User: I have a nanobody designed against the bacterial UPF0235 protein LEP1GSC192_0262.

Target: MPGRSAVKIQIRVKPNSKKPSVTKGEDGVWVIAVKEPAIEGKANDAVVRAVAEEFGLAPSKVKILKGEKSKLKLLEVYD

Starting design: QVQLVETGGGLVQPGGSLRLSCTASGFTFSSKAMTWYRQAPGKQRELVAVIGRSADLTNYTDSVRGRFTISRDNTKNMVYLQMNSLKPEDTAVYYCNVIADSSWGQGTQVTVSS

A model of the two together, with the target as the first chain:
């Protein structure tokens, strides 16, 4: 069996957005707009759900590796 | 059952181009991210590119950024990898995959040699 299939992606978060979206930014970094505010992990939870939906996976398959308190985050998506 | 069939590999000179194709079946293709990996002899398989279920959401490993383009056609259940400005270090067997699945096709050999 080949090794574990894990994808690491860098994303930028836009909290408090009227229209949730996942788009490609100018620098090739994915921009995740969420309605939730950047408080008590609400924006982070929404970001995890949005990325999981884009990959067609459960939210438990997405982890924030770096930047938990930053708008620029490194995420890992795995099986 | 997930099935993945890679085609389009071949022998090219440095600076050349190839377009790889992958036909996917056994899952709801349009709802899943797709990936390309490659494996050179004696090395572990490495991620090359990913495309989200939204076709404009792409990302690449640094060594191929600007040279390779991943794309998909949901009407044909196909994912593609356009490889330009090929270098000898791109020599590998290339595999497509559906994210979070351990099923693999046979891959397609790409050899870049002068």
């Amino acid at each position: 069996m080949p090794g574990r299939s894990a994808v690491k992606i860098q994303i930028r978060v836009k909290p408090n957005s009227k229209k949730p979206s996942v788009t490609k930014g100018e620098d090739g970094v994915w921009v995740i707009a969420v309605k939730e505010p950047a408080i008590e992990g609400k924006a982070n939870d929404a970001v995890v759900r949005a990325v999981a939906e884009e990959f067609g996976l459960a939210p438990s398959k997405v982890k924030i590796l770096k930047g938990e308190k930053s708008k620029l985050k490194l995420l890992e998506v795995y099986d | 059952q997930v099935q993945l069939v890679e085609t389009g590999g071949g022998l090219v000179q440095p600076g050349g181009s190839l377009r790889l194709s992958c036909t996917a079946s056994g899952f709801t293709f349009s709802s899943k991210a797709m990936t390309w990996y490659r494996q050179a002899p004696g090395k572990q398989r490495e991620l090359v590119a990913v495309i989200g279920r939204s076709a404009d959401l792409t990302n690449y490993t640094d060594s191929v950024r600007g040279r390779f383009t991943i794309s998909r056609d949901n009407t044909k259940n196909m994912v593609y990898l356009q490889m330009n400005s090929l270098k000898p270090e791109d020599t590998a067997v290339y595999y497509c995959n559906v994210i979070a699945d351990s099923s693999w096709g046979q891959g397609t050999q790409v050899t870049v040699s002068s």

How does it sit?

Advisor: All structures and binding outcomes here are computed predictions, not measurements. Numbering runs sequentially along each chain, without an antibody scheme.

The binder's CDR2 meets a target helix, where binder R53 forms salt bridges with target E53 and E54. Binder A33, V50 and I99 surround target F55, while binder L57 lies against target V22, T23, K24, W30 and E54. The framework touches target P2.

User: The first trial changes the binder's L to R at position 57 and S to V at position 102. What happens?

Advisor: The pair is predicted to impair binding, so the starting design stays. Binder S102, in CDR3, has no lasting contact to lose, whereas arginine at 57 puts a charge near the target's hydrophobic V22 and W30 and positive K24. That mismatch is plausible, but the variant cannot be placed reliably.

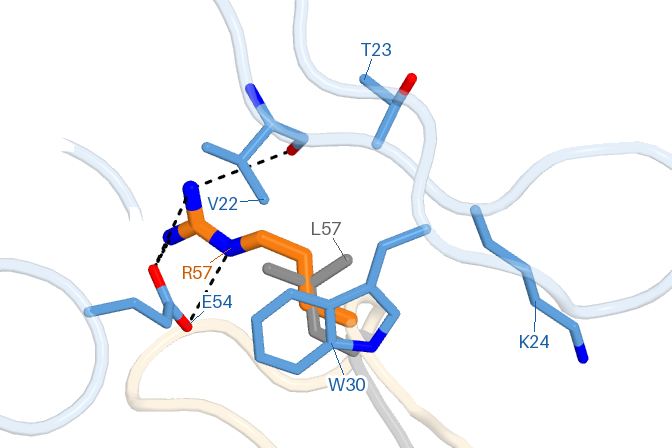
L to R at position 57, with the old side chain gray, the new one orange, and target V22, T23, K24, W30 and E54 blue. Each close-up shows one of several predicted models, with close polar atoms joined by dashes; the text goes by what most predictions agree on, which may be fewer bonds.

User: What about A to I at position 33 with L to R at position 57?

Advisor: These edits are predicted to diminish binding greatly. Binder A33, in CDR1, rests its methyl group on target F55, and branched isoleucine may crowd that ring. The pose is again uncertain, leaving the new contacts unknown.

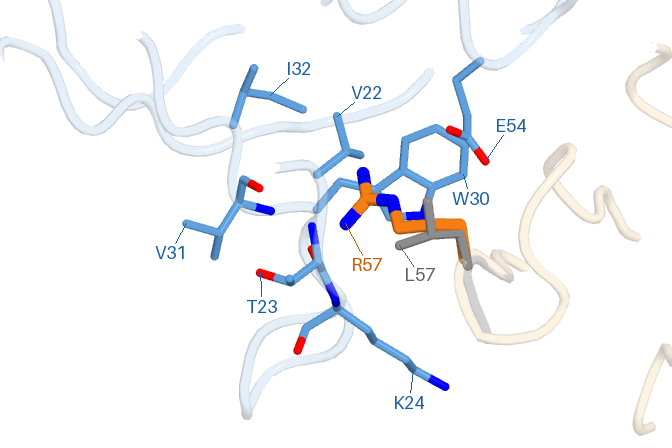
L to R at position 57, overlaid on the earlier pose near target V22, K24, W30 and E54.

User: And A to I at position 33 with L to M at position 57?

Advisor: This is predicted to impair binding, though less severely. Only position 57 differs from the previous trial, suggesting that uncharged methionine suits the patch around target V22 and W30 better than arginine does. No dependable pose emerges, and the starting design remains the best design so far.

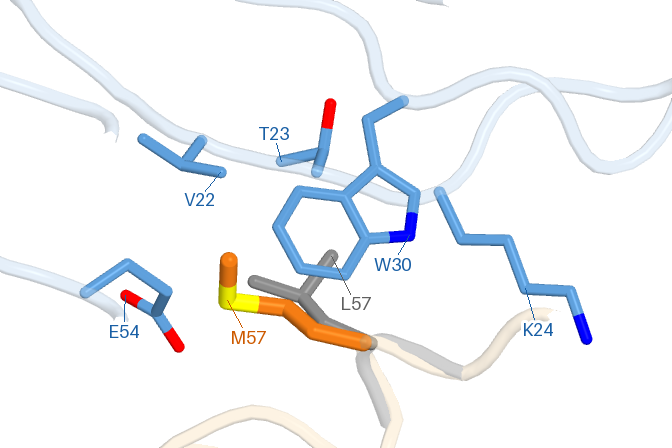
L to M at position 57, overlaid on the earlier pose beside target V22, K24, W30 and E54.

User: How do S to K at position 31 and A to G at position 100 fare?

Advisor: They are predicted to improve binding, and both carry forward. Binder residue 31 only grazes target F55 and G56 before and after. In CDR3, A100 rests against target L57 and D79, while G100 merely brushes them and target R4. Meanwhile, the backbone of binder D101 gains a hydrogen bond to target R4, perhaps because glycine lets the loop bend more freely.

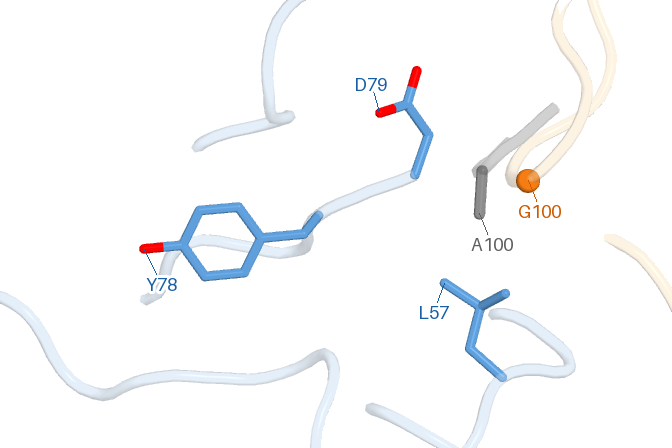
A to G at position 100, with target L57, Y78 and D79.

User: What follows from R to K at position 53, A to G at position 55 and T to I at position 58?

Advisor: Together these CDR2 edits are predicted to boost binding greatly, giving the best design so far. Binder K53 keeps the salt bridge to target E53 and adds a hydrogen bond to its backbone. The salt bridge to target E54 goes, though the backbone bonds to it remain.

Binder G55 now skims target W30 and E54, where alanine has no steady contact. Binder I58 retains the backbone hydrogen bond to target W30 and adds hydrophobic packing against it. Nearby, binder L57 leaves target T23 and K24, and binder D56 settles on target V22 and W30, despite nearing the like charge of E54. Closer seating of the loop may explain the gain, but no single edit can take the credit.

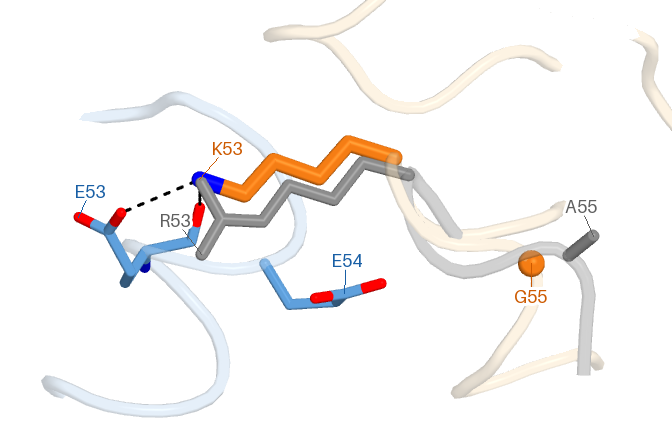
R to K at position 53 and A to G at position 55, with target E53 and E54.

User: What about K to A at position 32 and G to R at position 52?

Advisor: This pair is predicted to impair binding severely and is dropped. Binder K32 lies against target G56 and hydrogen-bonds to its backbone, a bond alanine's side chain cannot make. Binder G52 sits just beside target E54 and F55, where arginine may not fit. The variant's placement is too uncertain to confirm either idea.

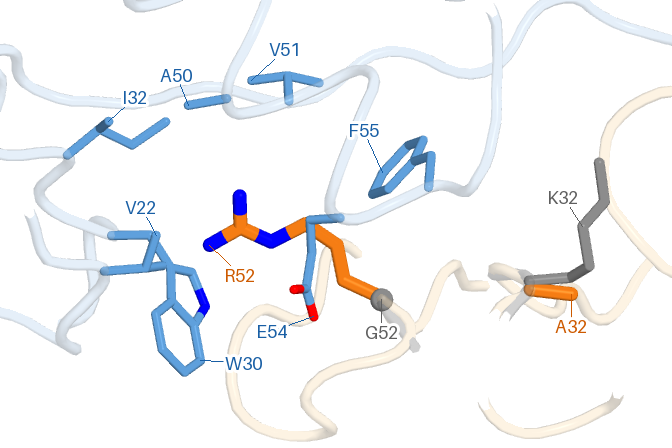
G to R at position 52 and K to A at position 32, overlaid on the earlier pose near target W30, E54 and F55.

User: And K to R at position 31 with L to Y at position 57?

Advisor: The combination is predicted to diminish binding sharply, so neither is kept. Binder residue 31 stays peripheral. In the best design so far, binder L57 nestles among target I9, V22, W30, I32, V51, E54 and F55, but tyrosine keeps only I9, W30 and F55. Its rigid ring and polar hydroxyl probably suit this largely hydrophobic pocket poorly.

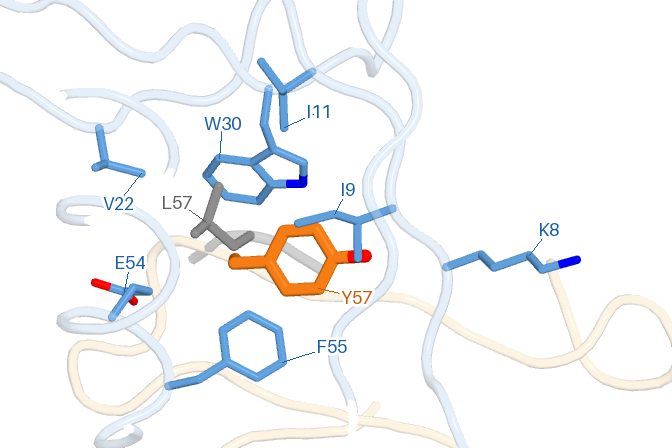
L to Y at position 57, with target I9, V22, W30, E54 and F55.

User: How about L to I at position 57 and S to D at position 102?

Advisor: This trial is predicted to improve binding, and both edits join the best design so far. Binder I57 holds target V22, V51, E54 and F55, a narrower set than leucine reaches. Binder D102 forms a salt bridge with target R4, where serine has no steady partner. Binder R45 also gains a backbone hydrogen bond with target G3, and binder N59 moves its hydrogen bond from the backbone of target K8 to that of Q10. The new charge pair is an appealing explanation, although its effect is not isolated.

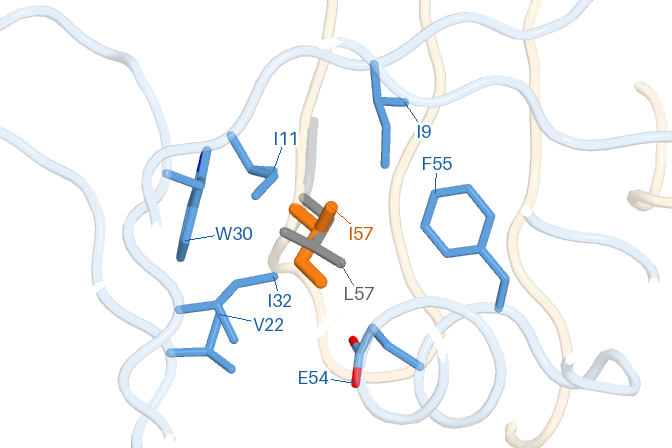
L to I at position 57, among target I9, V22, W30, E54 and F55.

User: What do G to S at position 52 and I to L at position 57 do?

Advisor: They are predicted to impair binding greatly and are set aside. Binder S52 packs against target E54 and F55, which glycine only brushes, and hydrogen-bonds to E54. Binder L57 trades target V51 for W30. These local contacts do not explain the drop. Farther away, binder Y37 and R45 lose hydrogen bonds to the backbones of target S5 and G3, so the cost may lie in how the framework sits.

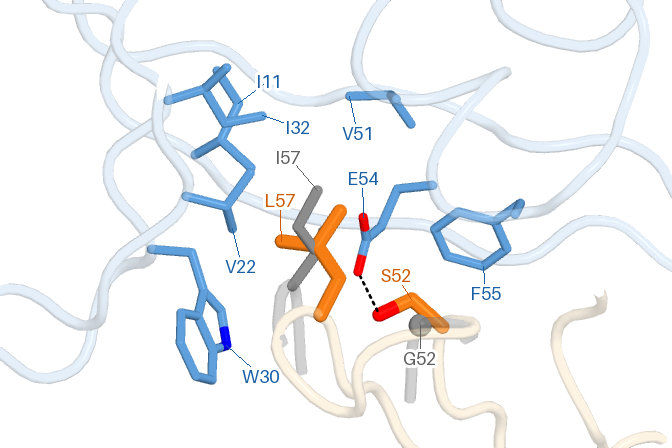
I to L at position 57 and G to S at position 52, with target V22, W30, V51, E54 and F55.

User: And K to T at position 53 with N to T at position 59?

Advisor: The edits are predicted to diminish binding substantially, and neither carries forward. Short, neutral T53 on the binder still bonds to target E54 but loses lysine's salt bridge to E53. Binder T59 stays against target I9 but lacks asparagine's hydrogen bond to the Q10 backbone. Threonine may lack the reach at both sites. The framework bonds to target G3 and S5 lost in the previous trial also go.

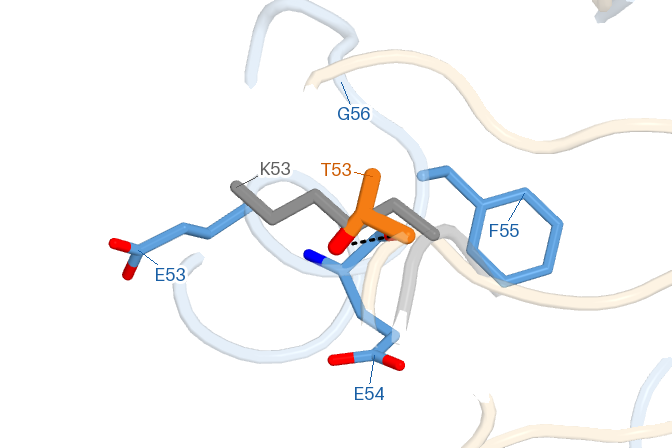
K to T at position 53, with target E53, E54, F55 and G56.

User: What about V to I at position 50, N to L at position 59 and D to N at position 102?

Advisor: This set is predicted to impair binding heavily and is not kept. Binder I50 touches target F55 but loses valine's contact with V7. Binder L59 lies against target V7, I9 and F55, yet its hydrocarbon side chain cannot hydrogen-bond to Q10. Binder N102 reduces the salt bridge with target R4 to a hydrogen bond. The added packing apparently cannot offset these losses.

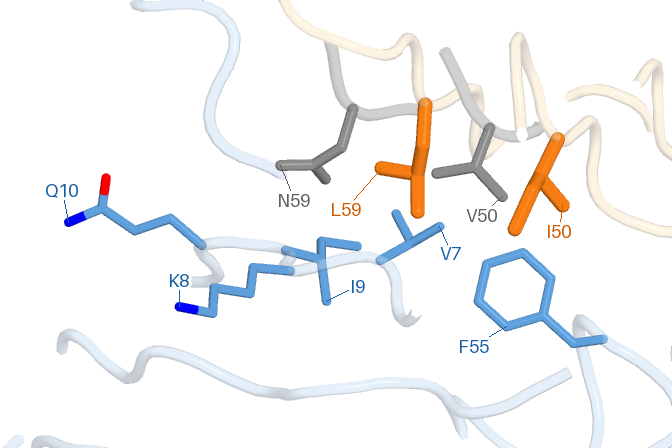
N to L at position 59 and V to I at position 50, with target V7, I9, Q10 and F55.

User: How do S to R at position 54, G to F at position 55 and I to N at position 57 fare?

Advisor: They are predicted to diminish binding greatly and are discarded. Beforehand, binder S54 hydrogen-bonds to target E54, binder G55 skirts target W30, and binder I57 occupies the hydrophobic pocket. Bulky residues could distort the loop, and asparagine would put a polar amide in greasy surroundings. Without a trustworthy pose, this remains inference.

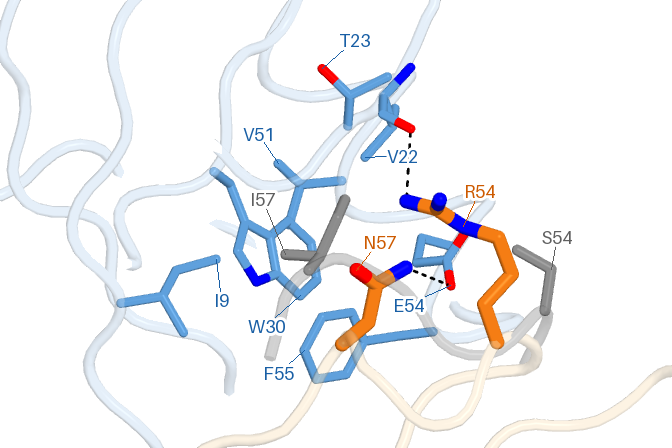
I to N at position 57 and S to R at position 54, with target V22, W30, V51, E54 and F55.

User: And G to P at position 52 with S to F at position 54?

Advisor: This pairing is predicted to impair binding severely, so it is dropped. Binder P52 meets target W30 in place of E54 and F55, while binder F54 only glances off target E54, losing serine's hydrogen bonds. The whole binder shifts, possibly because proline restricts a backbone that needs glycine's freedom.

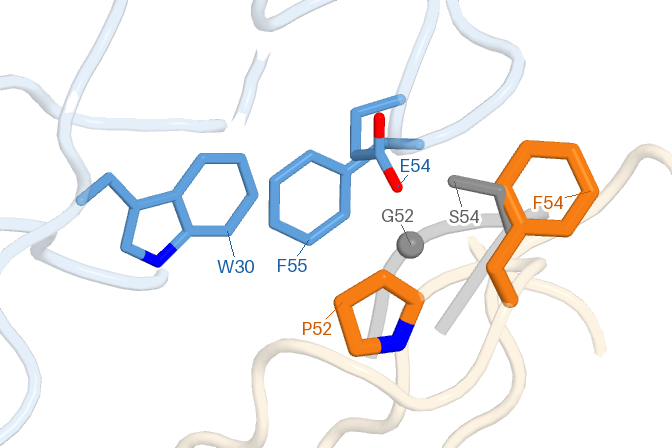
G to P at position 52 and S to F at position 54, with target W30, E54 and F55.

User: What happens with A to M at position 33 and V to L at position 50?

Advisor: Together they are predicted to diminish binding sharply, and neither stays. Binder A33 and V50 both touch target F55, with A33 also bonding to its backbone and V50 reaching target V7. Larger side chains may push this close fit apart, though the variant has no reliable placement.

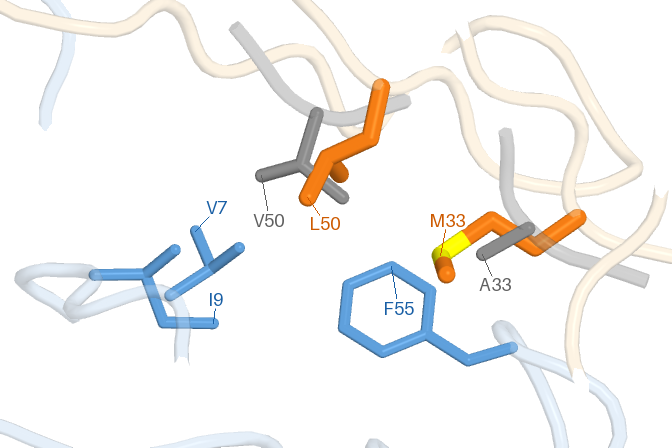
V to L at position 50 and A to M at position 33, with target V7, I9 and F55.

User: How about G to Y at position 55 and I to L at position 58?

Advisor: The trial is predicted to impair binding greatly, leaving the best design so far unchanged. Binder Y55 finds no steady partner, giving up glycine's light touch on target W30 and E54. Binder L58 makes a backbone hydrogen bond to target W30 but loses isoleucine's packing there, and framework contacts with target G3, R4 and S5 are lost. A reshaped CDR2 may unsettle the wider interface.

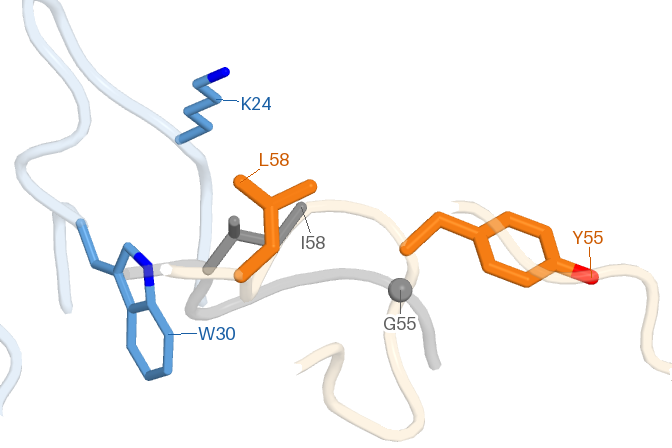
I to L at position 58 and G to Y at position 55, with target K24 and W30.

User: And V to F at position 50, I to V at position 57 and D to Y at position 101?

Advisor: These are predicted to diminish binding substantially and are not adopted. Phenylalanine may overfill binder V50's space against target V7 and F55, while valine may underfill binder I57's pocket. Binder D101 only brushes target R4, so its part is unclear. The new contacts cannot be assigned with confidence.

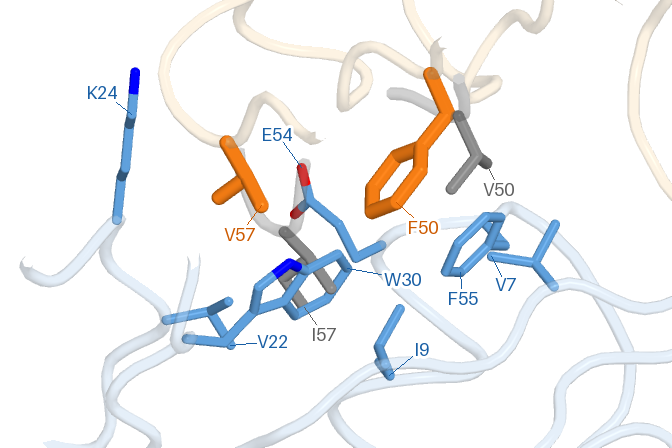
I to V at position 57 and V to F at position 50, with target V7, V22, W30, E54 and F55.

User: Which design is best overall?

Advisor: The one from the eighth trial, which is predicted to improve binding greatly over the start and has a confidently modelled interface. Its changed residues are K31, K53, G55, I57, I58, G100 and D102.

Final design: QVQLVETGGGLVQPGGSLRLSCTASGFTFSKKAMTWYRQAPGKQRELVAVIGKSGDIINYTDSVRGRFTISRDNTKNMVYLQMNSLKPEDTAVYYCNVIGDDSWGQGTQVTVSS

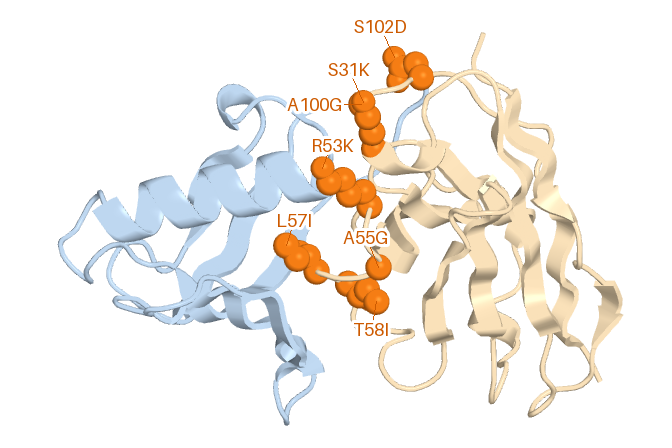
The final complex, with the target pale blue, the binder pale orange and side chains that differ from the start as orange spheres.

User: What does this target want from a binder?

Advisor: The predictions favor compact hydrophobic side chains around target F55, supplied by binder A33, V50 and I99, with binder I57 reaching target V22 and V51 and binder I58 covering target W30. Polar partners surround that core: positive binder K53 for target E53, binder S54 for target E54, binder K32 and N59 for the backbones of target G56 and Q10, and negative binder D102 for target R4. Framework Y37, R45 and W104 hold the target's N-terminal loop.

Because the edits come in groups, lessons about single positions are inferences. Still, the predictions favor keeping glycine at binder positions 52, 55 and 100, and avoiding extra bulk at 33 and 50, charged, polar or aromatic residues at 57, and loss of the polar contacts at 53, 54, 59 and 102.